# Substitutions in an antibody Fv modelled against Giardia ankyrin repeat protein 1

The target was ankyrin repeat protein 1 from Giardia intestinalis: MAAAPDPIASPRYLSSTEQAMHLFNDLQHSVDAHHQLMQAVERKSLKDIRAHLDQAGTLDKAGWSALGLAAKMRYDEGVRELAPLEKQLHMDVRLKMGSMTVTRPTALILAAYYNYQSIIEILLDFESGATDGEGRVALVHASAMGNLEAVKLLAPREGDLYAEDALKVCCSEAKSSPHKSKIEELLRSYIM

The starting Fv, numbered sequentially along each chain (H: heavy, L: light, target residues unprefixed): VH: QVQLQQSGPELVRPGASVKISCKASGYDIAYHLENWVKQRPGQGLEWIGWILGVINKTKYNEKFKGKATLTVDKSSSTAFMQLSSLTSEDSAVYFCATKRRSGLKYWGQGTTVTVSS VL: DIVMTQAAFSNPVTLGTSASISCRSSKSAVHSNGFTLLYWYLQRPGQSPQLLIYRASNRASGVPDRFSGSGSGTDFALRISRVEAEDVGVYYCGQGLGQGYTFGTGTKLELK

Predicted structure:
Amino acid sequence: MAAAPDPIASPRYLSSTEQAMHLFNDLQHSVDAHHQLMQAVERKSLKDIRAHLDQAGTLDKAGWSALGLAAKMRYDEGVRELAPLEKQLHMDVRLKMGSMTVTRPTALILAAYYNYQSIIEILLDFESGATDGEGRVALVHASAMGNLEAVKLLAPREGDLYAEDALKVCCSEAKSSPHKSKIEELLRSYIM
Amino acid sequence: QVQLQQSGPELVRPGASVKISCKASGYDIAYHLENWVKQRPGQGLEWIGWILGVINKTKYNEKFKGKATLTVDKSSSTAFMQLSSLTSEDSAVYFCATKRRSGLKYWGQGTTVTVSS
Amino acid sequence: DIVMTQAAFSNPVTLGTSASISCRSSKSAVHSNGFTLLYWYLQRPGQSPQLLIYRASNRASGVPDRFSGSGSGTDFALRISRVEAEDVGVYYCGQGLGQGYTFGTGTKLELK
């Protein structure tokens, strides 16, 4: 199935719902020209990333981190390089992820939403258990989207504390997913 | 039904090693934190460590680093604990346990290890 | 290092009366997600521990309603109303916040 739609990123007021979200996808990757680390990530240049690591831990003017951008781009080497430096860094954005409004996401939360398995694997040791501004962890977002492979990767780390929340959103948000019953069974194994 | 079945009693000499097992049924052992707990005769419960088999990650109580080694065999759904350089202080009942809602809900029946010269 | 303290013995109780067992933690049991990660276990003679109470106040499946847990932060109690002979054993509190697991020292429930 096609990947989930890109989240809408805006540090200020969102004006319209679905039209803004669809327009927002690739246009929101207009990387801040004054943030050299972000530019290096956009180019997928590991050499340039290493040359600008002094900017690690900062957000661009749109509220994105270099790690968050690398995760969104499914850029494994960039994520690997940046994760030790930007772990637990919350982006200053307001996104629509499925039906949910999400503030302060982490890179792992984005990877869970997109079902980017290789990115999740890299980020597990760095960001497991981190919550967005609404108190949701990556497992909750993966479960809401019906992302079975993301749930499989996240549940061993996050299921002990968050499987109940994840089960609630899977029941309500993933109704049309072919993976719903498998996700529910897996999540129940952390509860019952 | 979740069940944890441990291997039988062990009588071992000082300085030897012993490996005890904990076979899980009713769930996939590799995807859950599998805990081990020590109880000496007439004493309380002492947490040894856990293993998360899917990524082979362990956490040990500092007291047991170098004493206990935890592993998981996914194909047999079995967790193992090896105790090395045994002394009389290692004579105890050892339990495996697995969490639900962060509490240790399911326990094995215990394995008695007796270290005698 | 988290230390969980319990008295070694309860006051002896008569069958059918109530008992209370206390547990003090050197560190708050409250997780940032709002859960109180404090648990009560009963170990009957010759048996494995049995989970009685999860998250401070919730009875585990199959546990009689005469068992109840209370408390917050660092101070917790297990109450047993109408004590029965099968309730004899050692009661442990436990805390699983972040770094592994810590058990209390255990309280033996004795009958008069």

All structures and effects on binding described here were computed, and none was measured.

1. The first mutant was H:p.Leu52Arg + H:p.Arg101Lys. H:Leu52, in CDR-H2, rested against Pro156. H:Arg101, in CDR-H3, formed a salt bridge with Glu164, lay against Ile191 and made a main-chain hydrogen bond with Tyr190. Predicted affinity fell steeply, and no reliable binding mode emerged. Arginine may have been too long and polar for the proline ring, or lysine may have lacked the reach of the guanidinium group, but the two effects could not be separated.

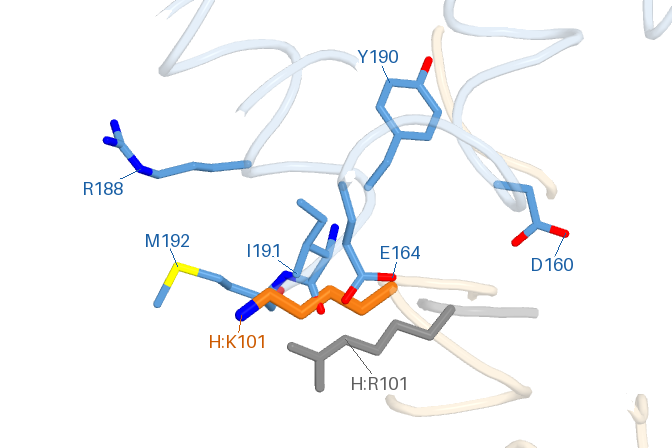
H:p.Arg101Lys laid onto the earlier design's pose near Glu164, Tyr190 and Ile191, with the old side chain gray, the new one orange and target residues blue. These views use one predicted model apiece and draw its polar contacts as dashes; a bond that most other predictions lack is treated as absent in the text.

2. H:p.Tyr31Trp + H:p.His32Arg altered CDR-H1. H:Tyr31 hydrogen-bonded to Tyr190 through its backbone, while H:His32 hydrogen-bonded to Ser189 and sat against both Ser189 and Tyr190. The mutant ranked far worse than the baseline, which was still the starting design. Its placement was too uncertain to read contacts from. Both new side chains were larger, and either might have crowded the target's C-terminal helix.

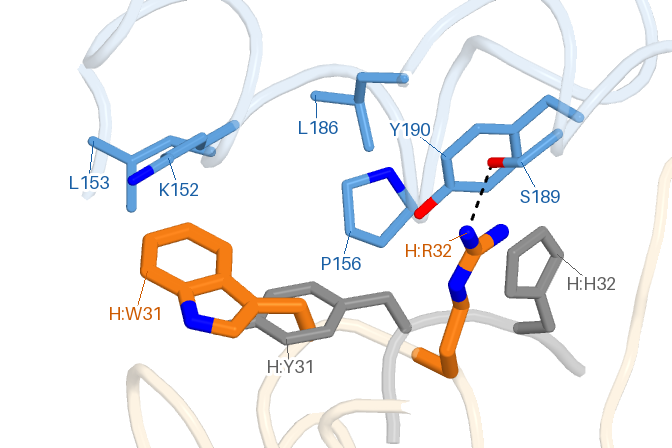
H:p.Tyr31Trp + H:p.His32Arg, shown with Lys152, Pro156, Leu186, Ser189 and Tyr190.

3. H:p.Lys105Ala shortened a CDR-H3 residue that only grazed Met192. The result was a large predicted loss, with no dependable model of the complex. So faint a contact did not explain it, although the lysine may have helped to shape the loop.

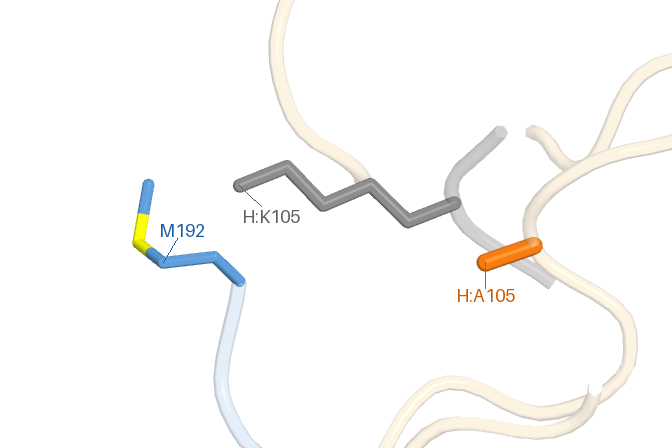
H:p.Lys105Ala beside Met192.

4. H:p.Arg101Trp replaced the arginine that paired with Glu164 and contacted Tyr190 and Ile191. The modelled interface deteriorated severely, and the Fv could not be placed with confidence. An indole cannot form a salt bridge, and its rigid bulk probably also fitted poorly where a flexible chain had run past Ile191.

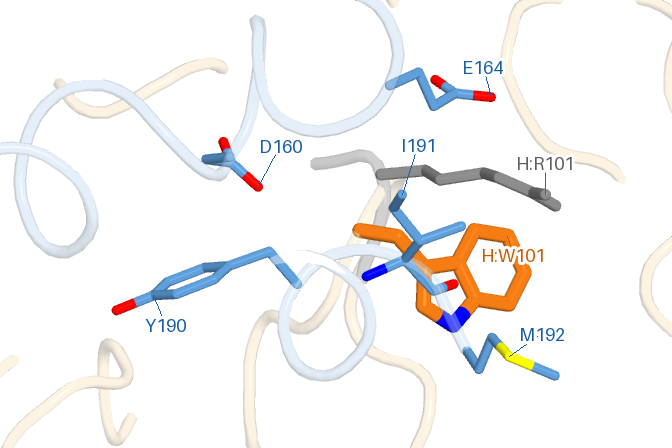
H:p.Arg101Trp superposed on the earlier design's pose, with Glu164, Tyr190 and Ile191.

5. In CDR-L1, L:p.Leu37Val trimmed a side chain that lay against Leu161. This mutant was a much poorer predicted binder and had no trustworthy pose. Valine is also hydrophobic, but it is shorter and branches closer to the backbone, so it plausibly failed to reach Leu161.

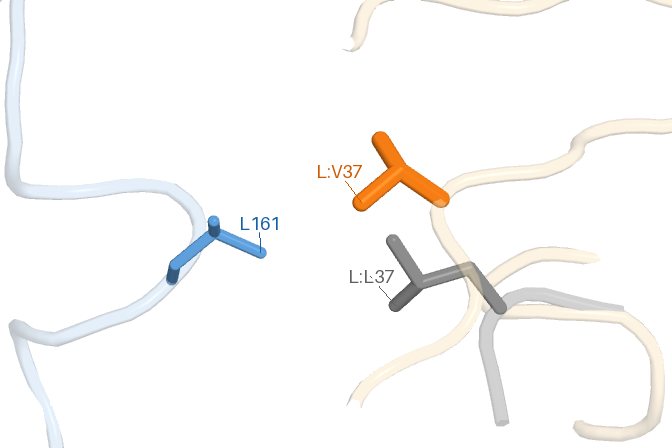
L:p.Leu37Val next to Leu161.

6. H:p.Ser102Lys changed a CDR-H3 serine that hydrogen-bonded to Asp160 through both its hydroxyl and its backbone. Predicted affinity dropped sharply, leaving the binding geometry unresolved. A positive charge near an aspartate looks attractive, but lysine carries it at the end of a long chain, which may have overshot a carboxylate lying so close to the loop.

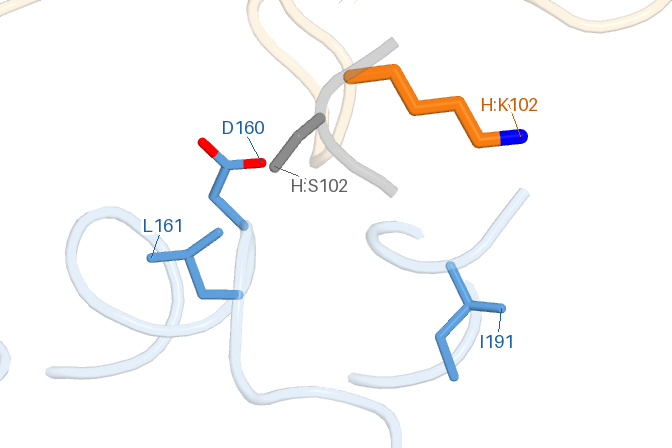
H:p.Ser102Lys with Asp160, Leu161 and Ile191.

7. H:p.Ser102Ile put a branched hydrocarbon in place of the same partner of Asp160. It ranked far below the baseline, again without a credible pose. Isoleucine offered the carboxylate no side-chain donor. Together with the lysine mutant, this suggested that the position needed something small and polar.

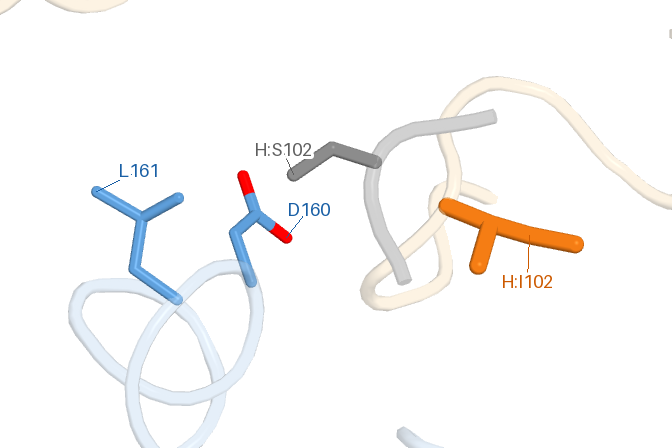
H:p.Ser102Ile alongside Asp160 and Leu161.

8. L:p.Phe35Ile removed a CDR-L1 ring that made only glancing contact with Leu161 and Glu164. A large predicted loss followed, and the model did not settle on a convincing complex. The direct contacts were too slight to account for this. Perhaps the ring supported neighbouring binder residues around Leu161.

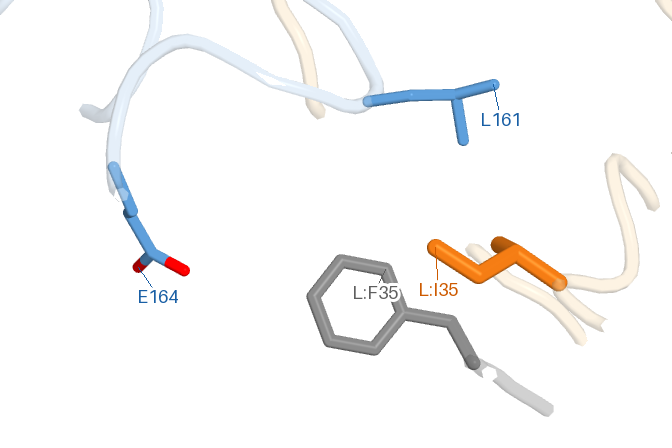
L:p.Phe35Ile near Leu161 and Glu164.

9. L:p.Asn33Arg + L:p.Phe35Gly changed the same lightly engaged phenylalanine along with an asparagine that leaned on Tyr162. The modelled interface deteriorated badly, and no new contacts could be assigned. Loss of the ring may have been enough, given the isoleucine result, so little could be concluded about the arginine. The starting design remained the baseline.

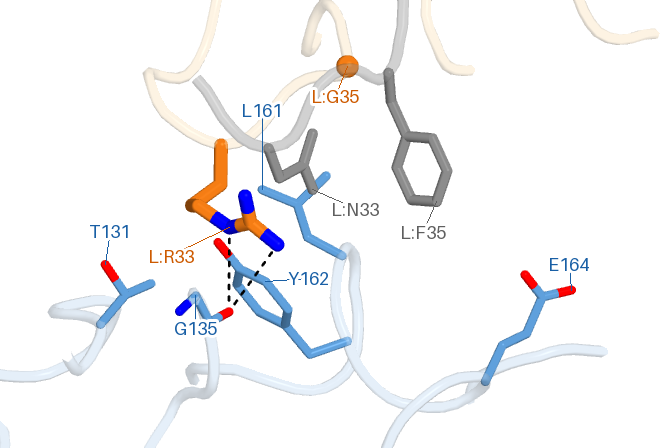
L:p.Asn33Arg + L:p.Phe35Gly, with Leu161, Tyr162 and Glu164 among the residues drawn.

10. H:p.Val54Gln + H:p.Ile55Leu altered CDR-H2, where H:Val54 touched Pro156 and H:Ile55 lay against Arg157. Predicted affinity rose, and this mutant became the baseline. H:Gln54 hydrogen-bonded to the backbone of Lys152 and contacted Leu153, whereas H:Leu55 merely brushed Glu121, Leu124 and Leu153. Elsewhere, H:Tyr31 gained contact with Lys152 and Leu186, L:Arg55 hydrogen-bonded to the backbone of Asp160, and H:Lys57 was no longer close to the like charge of Arg157. A glutamine amide can satisfy an exposed main-chain group as valine cannot, which may have helped, but neither substitution was tested alone.

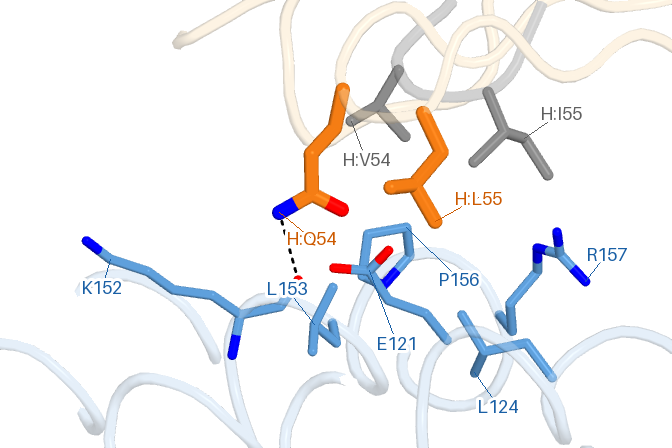
H:p.Val54Gln + H:p.Ile55Leu, shown with Leu124, Lys152, Leu153, Pro156 and Arg157.

11. H:p.Lys57Glu reversed the charge of a CDR-H2 residue that formed a salt bridge with Asp125. The mutant ranked worse than the new baseline. The glutamate found a salt bridge of its own with Arg157, but it also sat near Asp125. That repulsion, added to the loss of the original pair, apparently outweighed the new attraction.

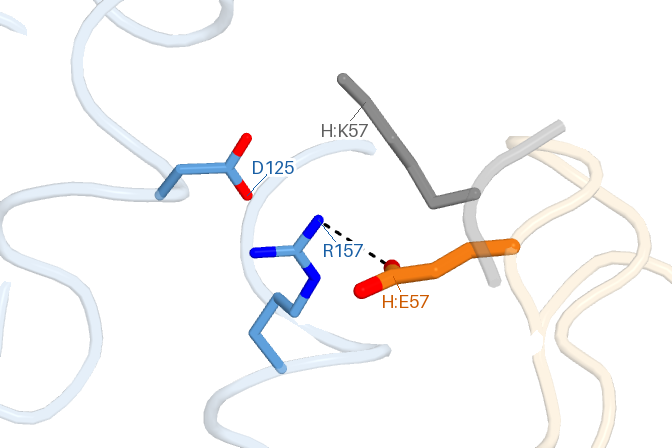
H:p.Lys57Glu with Asp125 and Arg157.

12. H:p.Leu33Tyr + H:p.Lys57Glu combined that reversal of Asp125's partner with enlargement of a CDR-H1 leucine that scarcely reached Pro156. Here the predicted loss was large. H:Glu57 again paired with Arg157 while lying near Asp125. H:Tyr33 settled against Pro156 and H:Lys99 gained a salt bridge with Asp160, but H:Tyr31 left Pro156, and H:Arg100 lost its contact with Ile191 and its hydrogen bond to the Met192 backbone. Since the glutamate alone had cost less, the tyrosine seemed to add to the damage, perhaps by displacing its neighbours.

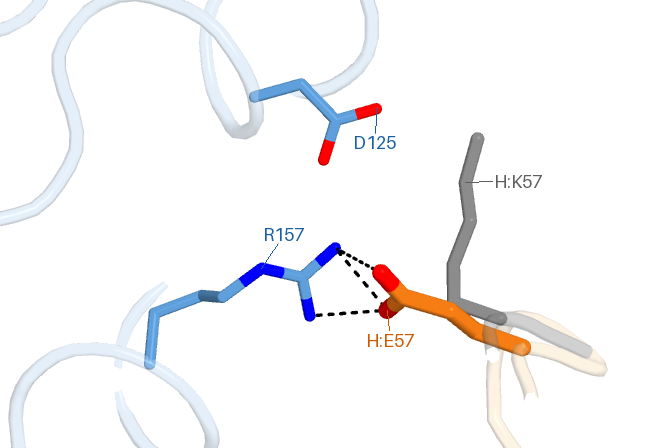
H:p.Lys57Glu from the double mutant, near Asp125 and Arg157.

13. H:p.Leu33Tyr + H:p.Arg101His changed the leucine at the edge of Pro156 and the arginine that engaged Glu164, Tyr190 and Ile191. This was a poorer predicted binder than the baseline. H:Tyr33 contacted Pro156 and hydrogen-bonded to Arg157, while H:His101 hydrogen-bonded to the Ile191 backbone but made no salt bridge. Asp160 gained a salt bridge from H:Lys99 and a backbone hydrogen bond from H:Ser102. However, H:Lys57 came near Arg157 again, H:Arg100 no longer lay against Ile191 and Met192, and L:His31 left Leu161. The new polar contacts seemingly did not repay the lost ion pair and packing, though the blame could not be divided between the substitutions.

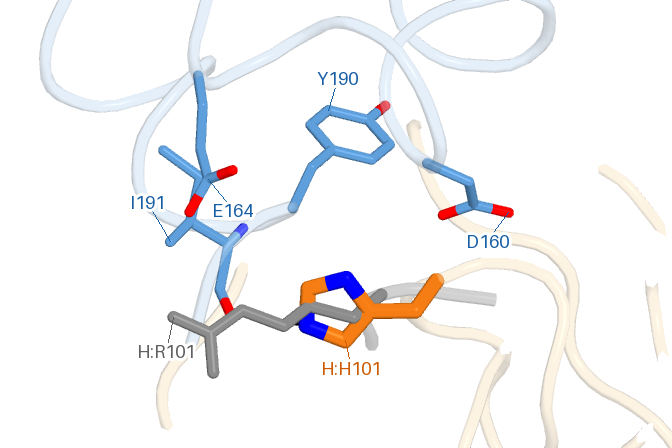
H:p.Arg101His with Asp160, Glu164, Tyr190 and Ile191.

14. H:p.Arg101Gly removed the side chain that bridged to Glu164 and covered Ile191. Predicted affinity fell. The main-chain hydrogen bond with Tyr190 survived, H:Lys99 paired with Asp160, and L:Tyr54 touched Met192, but H:Arg100 lost its hold on Ile191 and the Met192 backbone. The arginine side chain therefore appeared to matter both for its own contacts and for positioning its neighbour.

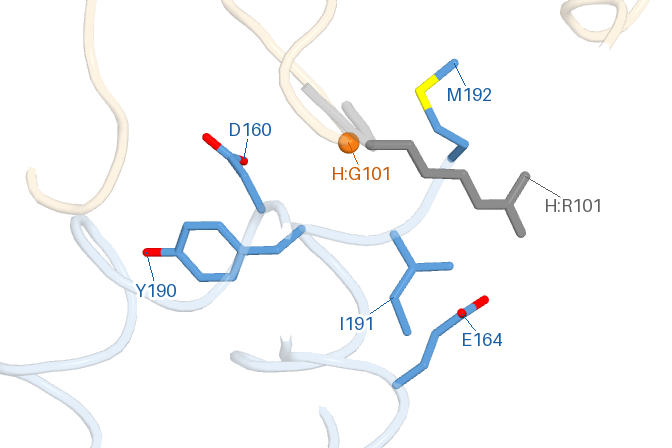
H:p.Arg101Gly, shown with Glu164, Tyr190, Ile191 and Met192.

15. H:p.Lys99Thr shortened a CDR-H3 residue that lay against Asp160 without forming a salt bridge in the baseline. The modelled interface improved, and the substitution was kept. H:Thr99 hydrogen-bonded to Asp160, and H:Gln54 gained contact with Pro156. A short hydroxyl side chain probably met this carboxylate more comfortably than a long lysine, whose salt bridge to it had appeared only in mutants that ranked worse.

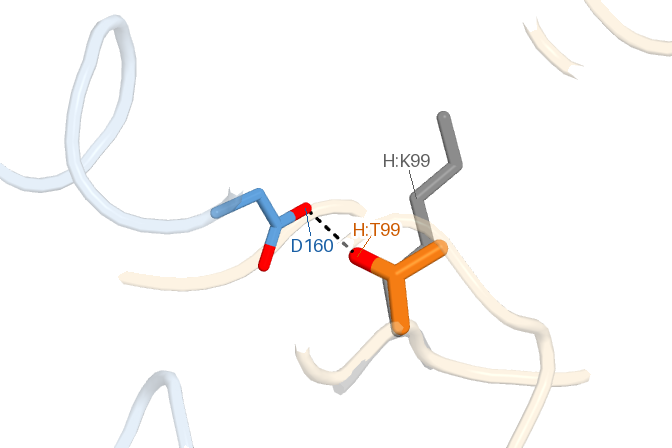
H:p.Lys99Thr beside Asp160.

The best design carried H:p.Val54Gln + H:p.Ile55Leu + H:p.Lys99Thr. It ranked far better than the start, and its interface was predicted with confidence: VH: QVQLQQSGPELVRPGASVKISCKASGYDIAYHLENWVKQRPGQGLEWIGWILGQLNKTKYNEKFKGKATLTVDKSSSTAFMQLSSLTSEDSAVYFCATTRRSGLKYWGQGTTVTVSS VL: DIVMTQAAFSNPVTLGTSASISCRSSKSAVHSNGFTLLYWYLQRPGQSPQLLIYRASNRASGVPDRFSGSGSGTDFALRISRVEAEDVGVYYCGQGLGQGYTFGTGTKLELK

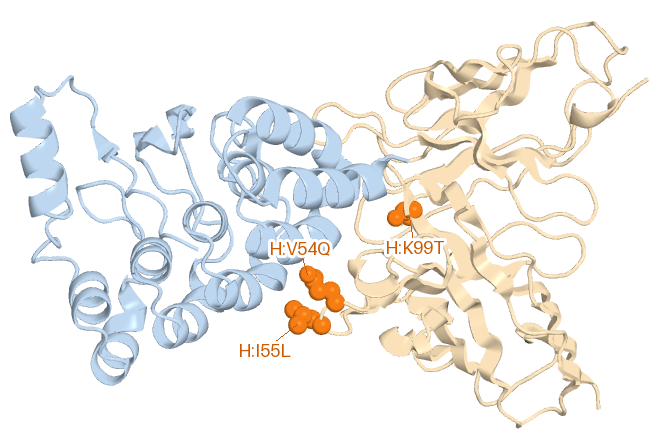
The whole final complex, with the target pale blue, the binder pale orange and the side chains that differ from the start as orange spheres.

The predictions favored a binder that matched each of this target's acidic residues with a partner of suitable length: H:Lys57 for Asp125, H:Arg101 and L:Arg55 for Glu164, and the short hydroxyl of H:Thr99 for Asp160. They also favored hydrogen bonds to the target's backbone, from H:Gln54 at Lys152 and Leu153 and from H:Arg100 and H:Arg101 along Ser189 to Met192, where H:Tyr31, H:His32 and H:Tyr106 added ring contacts. Nonpolar surfaces were covered by H:Leu52 and H:Tyr31 at Pro156, and by L:His31, L:Phe35 and L:Leu37 at Leu161.

The models disfavored an acidic residue facing Asp125, every tested replacement of H:Arg101, bulk in place of H:Ser102, and smaller side chains around Leu161. Mutants that enlarged CDR-H1 residues also fared poorly, although all carried more than one substitution. Even H:Lys105, which hardly met the target, was better left intact in the predictions.